Nanobody substitutions against the ribonuclease P protein component

The target is the ribonuclease P protein component from Taylorella, with the sequence: MLSNEESSFSKRVRLLNPSEFDQVFKKRMIKRGVFLTLHYSKNDFDYPRLGLVIAKKFFKKAVQRNAIKRILREEFRVRKLQLSSNDYVFRAHKALPPMTLTELKRITKTDVLDLFNRIERNDK

The starting nanobody (VHH), numbered sequentially along its chain, is: QVQLVESGGGSAQPGGSLRLSCAVSGSTSSIYHAGWFRQAPGKQRELVARIFRRNGRTNYADSVKGRFTISRDNGWNTVYLQSNSLKPEDSAVYYCNVNTLSLDSDEAYTYWGQGTQVTVSS

A model of the two together, with the target as the first chain:
Amino acid sequence: MLSNEESSFSKRVRLLNPSEFDQVFKKRMIKRGVFLTLHYSKNDFDYPRLGLVIAKKFFKKAVQRNAIKRILREEFRVRKLQLSSNDYVFRAHKALPPMTLTELKRITKTDVLDLFNRIERNDK
Amino acid sequence: QVQLVESGGGSAQPGGSLRLSCAVSGSTSSIYHAGWFRQAPGKQRELVARIFRRNGRTNYADSVKGRFTISRDNGWNTVYLQSNSLKPEDSAVYYCNVNTLSLDSDEAYTYWGQGTQVTVSS
Repeated sequence: MLSNEESSFSKRVRLLNPSEFDQVFKKRMIKRGVFLTLHYSKNDFDYPRLGLVIAKKFFKKAVQRNAIKRILREEFRVRKLQLSSNDYVFRAHKALPPMTLTELKRITKTDVLDLFNRIERNDK
Repeated sequence: QVQLVESGGGSAQPGGSLRLSCAVSGSTSSIYHAGWFRQAPGKQRELVARIFRRNGRTNYADSVKGRFTISRDNGWNTVYLQSNSLKPEDSAVYYCNVNTLSLDSDEAYTYWGQGTQVTVSS
């Protein structure tokens, strides 16, 4: 049906291309957490998008990087209807001391929650 | 998954008013924002007004600010545009628009209605 195709189209709320990340980083709008930095900038898509940069140099094991990414995606997912129309990039800025995966998840969740709360205060 | 049907268009005299309605059927819980756009013959479609789920914030085109008011019911089942102090340059097809953010995936969707004609006498 032509009306259905004209009535809707889908987009993705993820940054994938290096140039998209570079555009966010150039704005130098940041909030710095324990090991995550949240970079953000207004976008032209009129909805929030998420980017993740969890470098191997800070987290050698894939299971660690995937656990961090999963938590970041989940916290974005549950909040996205309440976020401003920005591109949000979470970037690891340092390694953490050795710890269990359970403890890494707890620290990650605490860090991301604090970063989102600080963004909400500044948007008011 | 969301369908939009506009109503309330028609003819008006300069200085008159029209109330446009957008009936939203389907799942509304994932709506991020809704709005009204318009397109006059030979011109590009332009944003008229938008209302966000976040804090009920609104945006208006400069050309309608102070004259038009966007609103919605609590369930987002109807989105309204109260169009006061109408001018001939407000004549256009008005389209309802809804943007949704999937709660279970990375997808965002944009939905459009079929439009309703507004004609203001010159």

All structures and effects described here come from computational prediction, and none has been confirmed by experiment.

The first step is A108V, in CDR3, and the variant shows improved predicted binding to the target. The binder's A108 makes a backbone-to-backbone hydrogen bond with target K11 and rests against target Y47. Valine keeps both interactions, and its branched side chain also packs against target K11 and R12. Lysine and arginine have long aliphatic stems behind their charged tips, so the gain probably comes from covering nonpolar surface that alanine is too short to reach. Elsewhere, binder T110 gains a hydrogen bond to target K11, while binder R57 loses its bond to the target D123 backbone and binder Y109 moves off target S10. This variant becomes the template, the running best on which further substitutions are made.

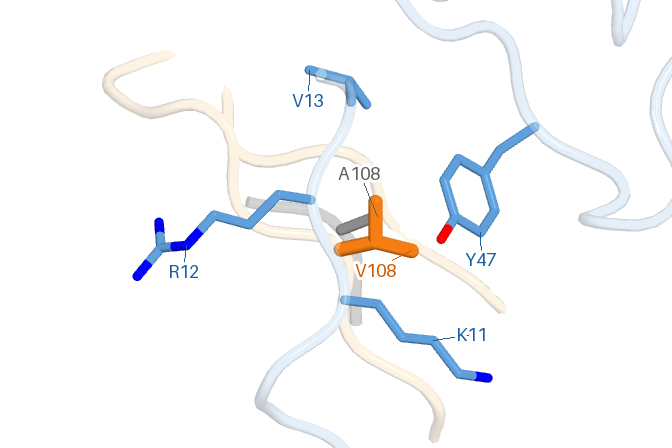
A108V with target K11, R12, V13 and Y47, showing the old side chain in gray, the new one in orange and the target's residues in blue. In every panel, a dashed line is a polar contact in that particular model; the text counts only contacts that most of the models share.

The next step, S30N/Y109R, is expected to leave binding about as it is. In CDR1, binder position 30 only grazes target L81, whether it is serine or asparagine. In CDR3, binder Y109 lies against target S8, and arginine trades that contact for a salt bridge with target E5. Salt bridges exposed to water often add little, which may apply here, although the two substitutions are not tested separately. The template is unchanged.

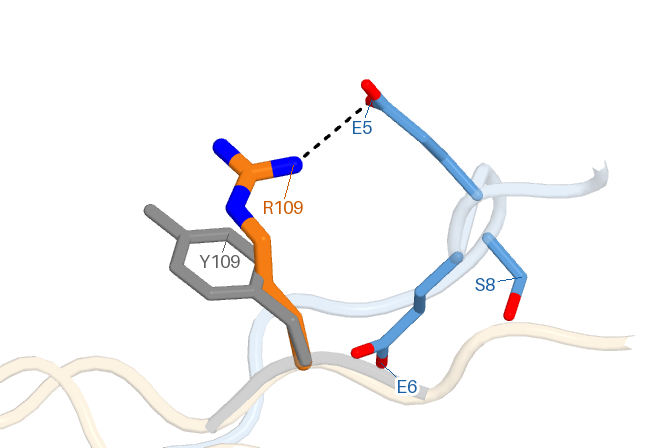
Y109R with target E5, E6 and S8.

Within the binder, the H33R/V108A change sharply decreases predicted affinity for the target. No reliable bound arrangement is found, so there are no new contacts to compare. In the template, H33 of CDR1 packs against target D46 and hydrogen bonds to its backbone. V108A gives up the valine packing, but it only restores the starting residue, with which the nanobody has a defined interface. That makes H33R the likelier cause of the collapse. Arginine may look like a good partner for an aspartate, but its long side chain probably cannot reproduce the close fit of the histidine ring. The template keeps H33 and V108.

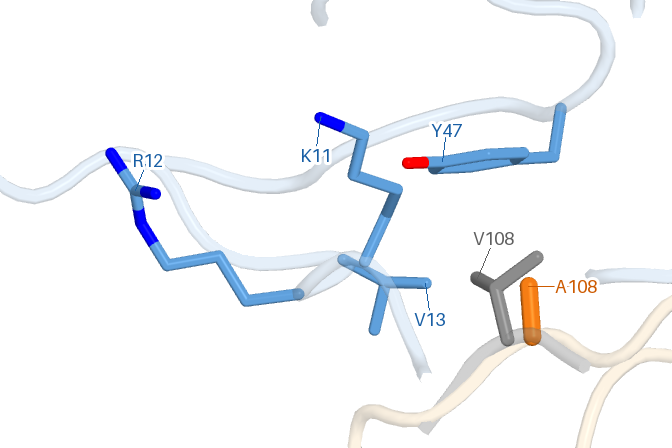
V108A with target K11, R12, V13 and Y47.

The E107D variant shows essentially unchanged predicted binding. The binder's E107, in CDR3, forms a salt bridge with target R12, and aspartate forms the same bridge despite being one methylene shorter. The flexible arginine can presumably meet a carboxylate at either distance. The template retains E107.

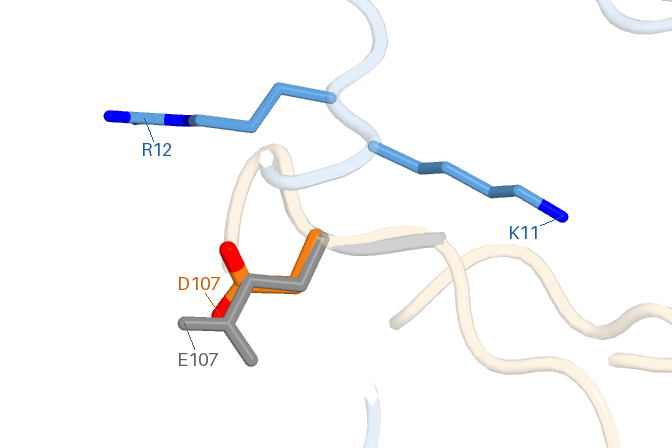
E107D with target K11 and R12.

R50K/Y109F is expected to have little effect on binding. In CDR2, lysine preserves the salt bridge that binder R50 makes with target D46, suggesting that either positive side chain can serve. At binder position 109, phenylalanine makes only marginal contact with target S8, where tyrosine packs against it. Binder R53 also loses its packing against target L81, and binder D106 its packing against target V13, with no apparent net cost. Neither substitution is kept.

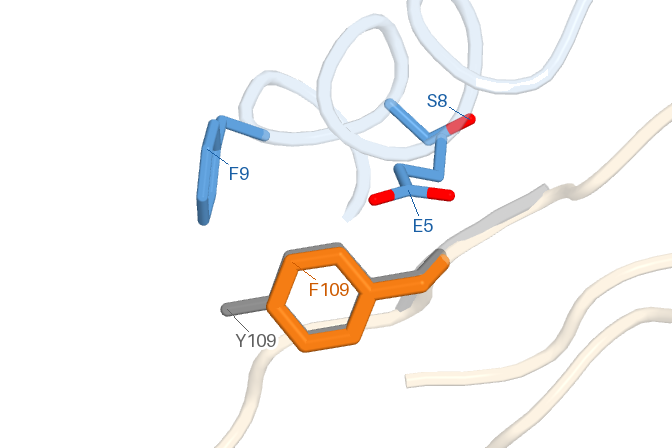
Y109F with target E5, S8 and F9.

The N55D change in CDR2 does not appreciably alter the binder's predicted affinity. Neither asparagine nor aspartate holds a lasting contact with the target, so the added charge has no direct partner. The neighbors shift somewhat: binder F52 settles against target D46, and binder R54 exchanges its hydrogen bond to the target Q82 backbone for one to target S84. The same R53 and D106 packing contacts are lost as in the previous step. These rearrangements appear to be minor or to cancel out, and the template stays as it is.

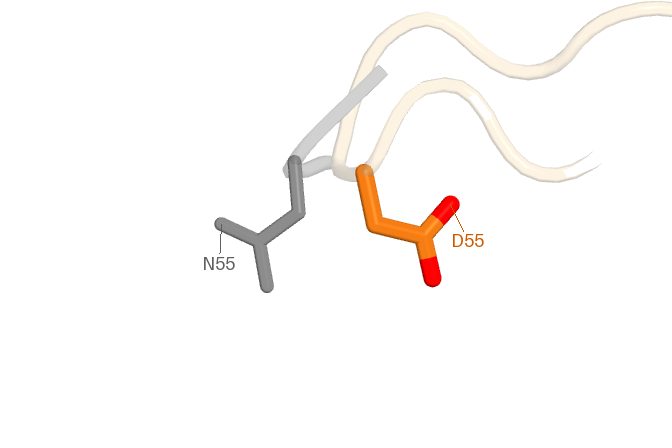
N55D, with no target residue near enough to be drawn.

The S105H variant shows greatly reduced predicted binding, and no dependable complex emerges for it. The binder's S105, in CDR3, hydrogen bonds to target K80 through its backbone. Histidine has the same backbone atoms, so that contact alone does not explain the loss. One possibility is that the loop needs a small residue here to hold the shape it presents to the target. S105 stays in the template.

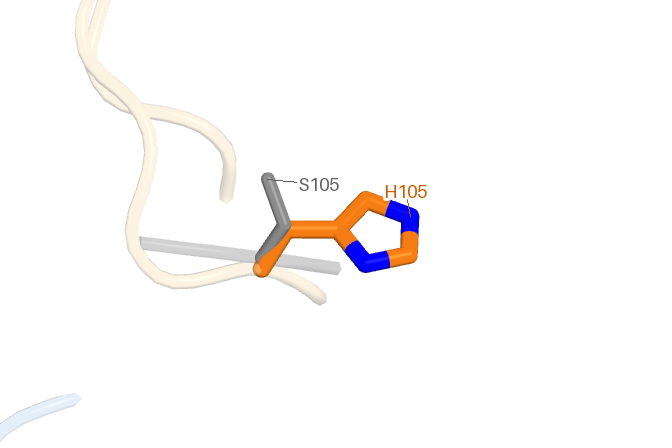
S105H, with no target residue close enough to appear.

F52L is expected to leave binding much the same. The binder's F52, in CDR2, only brushes target D46, and the smaller leucine has no persistent target contact. A nonpolar side chain has little to offer a carboxylate, so there is probably little to lose. Binder R54 gains packing and a hydrogen bond with target S84, while binder R53 and Y109 lose their packing against target L81 and S8, respectively. The substitution is not carried forward.

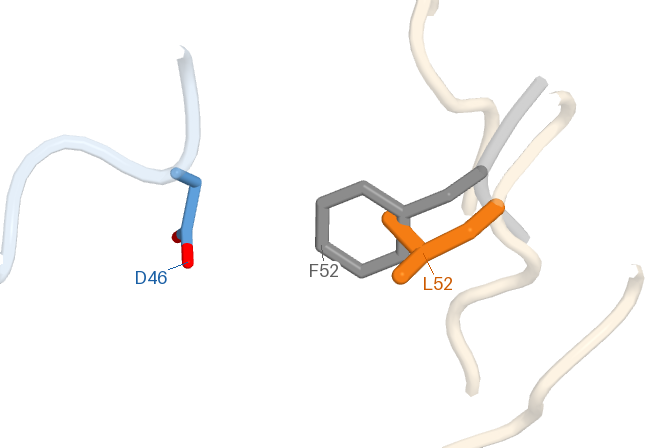
F52L with target D46.

Within CDR1, the Y32F change causes a large drop in predicted affinity. The binder's Y32 packs against target D46, Y47, P48 and L81 and hydrogen bonds to the backbone of target L83 and S85. Phenylalanine lacks only the hydroxyl, yet it loses the hydrogen bonds and most of the packing, leaving just the contact with target Y47. The disruption spreads, as binder L101 comes away from target P48, binder R53 from target L81 and binder Y109 from target S8. The hydroxyl appears to anchor the ring where it can bridge two separate stretches of the target chain. The template keeps Y32.

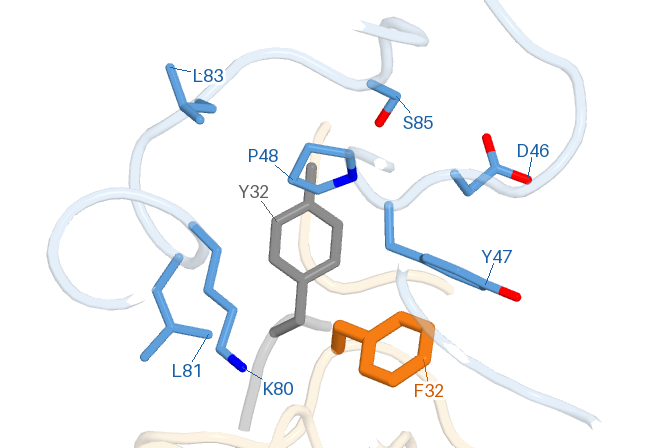
Y32F with target D46, Y47, P48, K80, L81, L83 and S85.

The S30T variant shows no real change in predicted binding. Threonine adds a methyl group, but like serine and asparagine at this binder position it only skims target L81. The position seems too peripheral for small polar residues to differ much. S30 is retained.

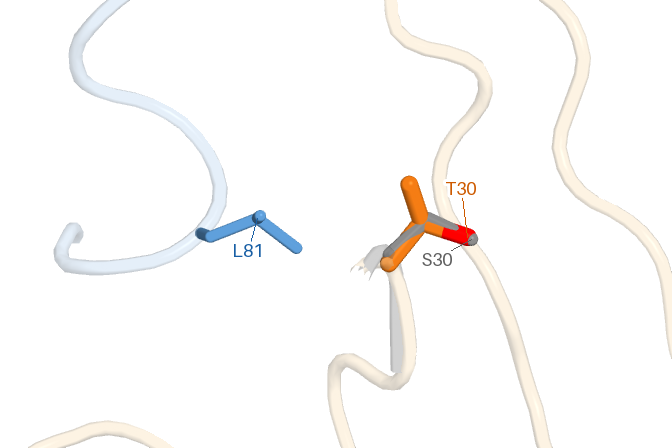
S30T with target L81.

S105F is expected to weaken binding severely. As with histidine, the prediction yields no trustworthy binding arrangement, so the fate of the binder's backbone hydrogen bond to target K80 cannot be followed. A polar ring and a nonpolar ring have similar effects, which points to size or loop shape more than polarity, though no contact shows this directly. The template again keeps S105.

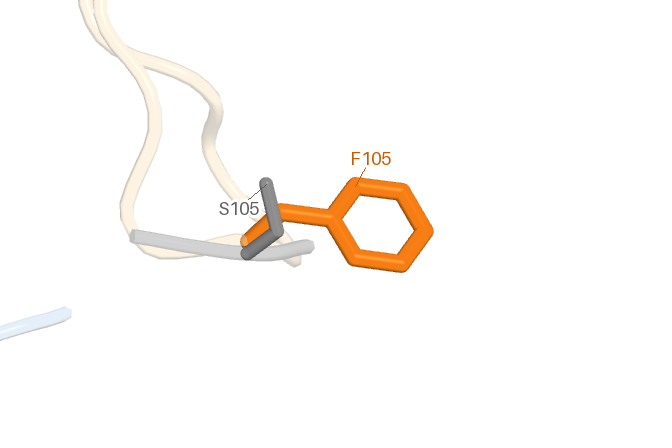
S105F, with no target residue within drawing range.

The S102A change in CDR3 leaves the binder's predicted affinity about level. Binder S102 also uses its backbone to hydrogen bond with target K80, and alanine preserves that bond, so the serine hydroxyl appears dispensable. Binder R54 picks up a hydrogen bond to target S84, and binder R53 loses its packing against target L81. That R53 contact disappears in several variants with little effect, which suggests it contributes little. The template is unchanged.

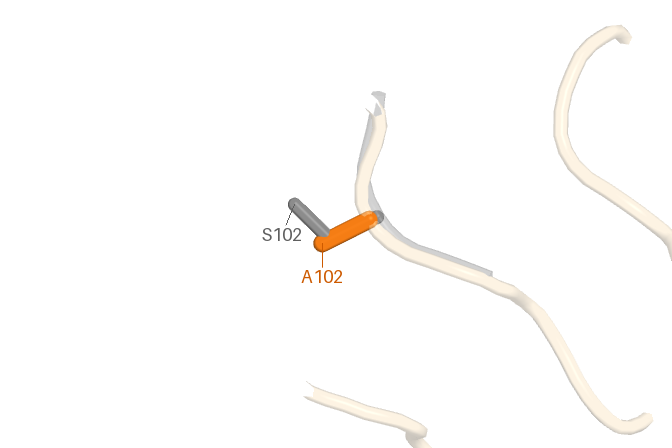
S102A, with no target residue near enough to be shown.

The F52Y/E107D variant shows improved predicted binding. Where binder F52 only brushes target D46, tyrosine forms a hydrogen bond with it, joining binder H33 and R50 around that aspartate. Binder D107 keeps the salt bridge with target R12. Because E107D alone makes little difference on the same template, the gain most likely belongs to F52Y. This also fits F52L: exchanging one nonpolar residue for another has little effect, whereas a hydroxyl gives the aspartate a polar partner. Both substitutions enter the template.

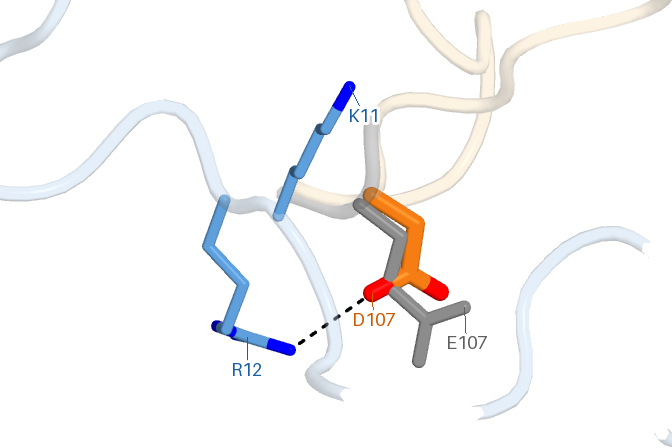
E107D with target K11 and R12.

N99L is expected to improve binding. The binder's N99, in CDR3, has no consistent contact with the target, whereas leucine packs against target Y47. Binder Y32, L101 and V108 already touch that tyrosine, so leucine probably extends an existing hydrophobic cluster, a role to which the polar amide of asparagine is poorly suited. N99L is added to the template.

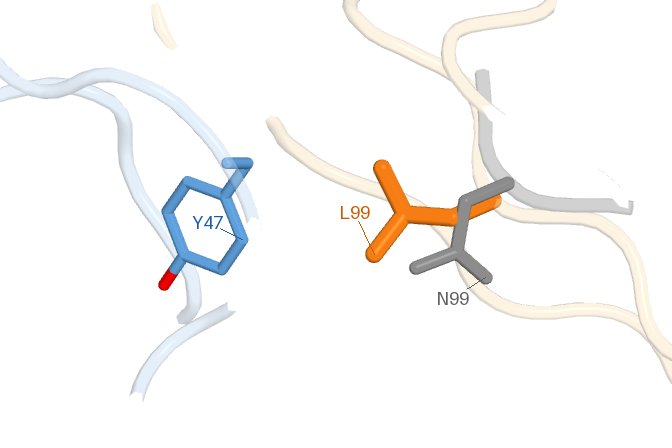
N99L with target Y47.

Within CDR3, the Y111W change does not noticeably alter predicted affinity. The binder's Y111 has only glancing contact with target E5 and E6, near the target's N terminus, and tryptophan makes no stable contact. Binder R54 also loses its packing against target D123. The larger ring seems to find no surface to cover, and the template retains Y111.

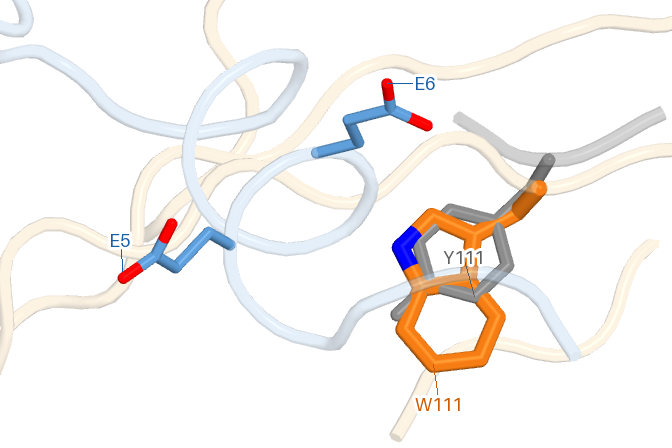
Y111W with target E5 and E6.

The G56N variant shows about the same predicted binding as the template. Neither glycine nor asparagine at this CDR2 position engages the target consistently, and binder R54 loses its packing against target L83 without evident penalty. Like its neighbor at position 55, this residue appears to lie outside the working interface. G56 is retained.

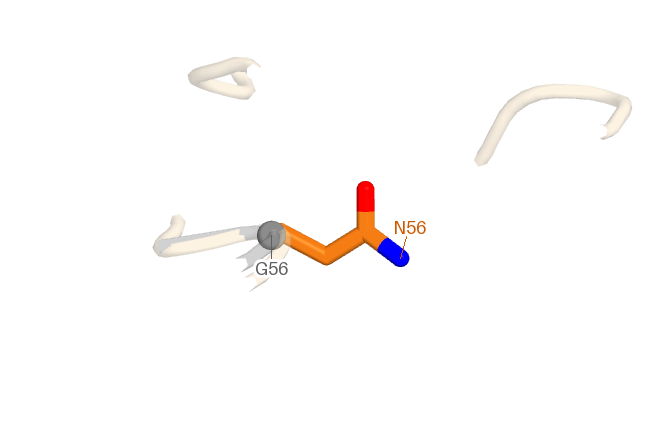
G56N, with no target residue close enough to be drawn.

The best design overall carries F52Y/N99L/E107D/A108V. It is predicted to bind far better than the starting nanobody, and its interface is modelled with confidence. Its sequence is: QVQLVESGGGSAQPGGSLRLSCAVSGSTSSIYHAGWFRQAPGKQRELVARIYRRNGRTNYADSVKGRFTISRDNGWNTVYLQSNSLKPEDSAVYYCNVLTLSLDSDDVYTYWGQGTQVTVSS

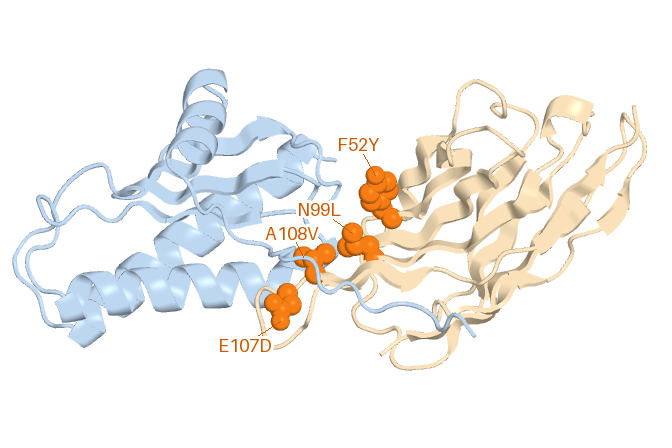
The whole final complex, with the target in pale blue, the binder in pale orange and the side chains that differ from the start as orange spheres.

For this target, the predictions favor a binder that surrounds the loop containing D46, Y47 and P48. Binder position 32 needs tyrosine, whose ring packs against that loop and target L81 while its hydroxyl reaches the backbone of target L83 and S85. Target Y47 favors aliphatic neighbors, supplied by binder L99, L101 and V108, with the valine also covering target K11 and R12. Target D46 favors polar partners: histidine at binder position 33, a positive charge at 50 and tyrosine at 52.

The modelled interface also has acidic binder residues facing the target's arginines, with D106 pairing with R12 and R14 and either aspartate or glutamate at 107 pairing with R12. The CDR3 backbone at 102, 103 and 105 hydrogen bonds to target R77 and K80, and binder R54 reaches target Q82, L83 and D123, although positions 54, 101, 103 and 106 are not tested by substitution.

The predictions argue against removing the hydroxyl of binder Y32, placing a bulky ring at 105 and, most likely, putting arginine at 33. Binder positions 30, 55, 56, 102, 109 and 111 tolerate the substitutions tried but show no predicted gain. The favored changes are modest ones that add nonpolar packing or a hydrogen bond beside contacts the binder already makes.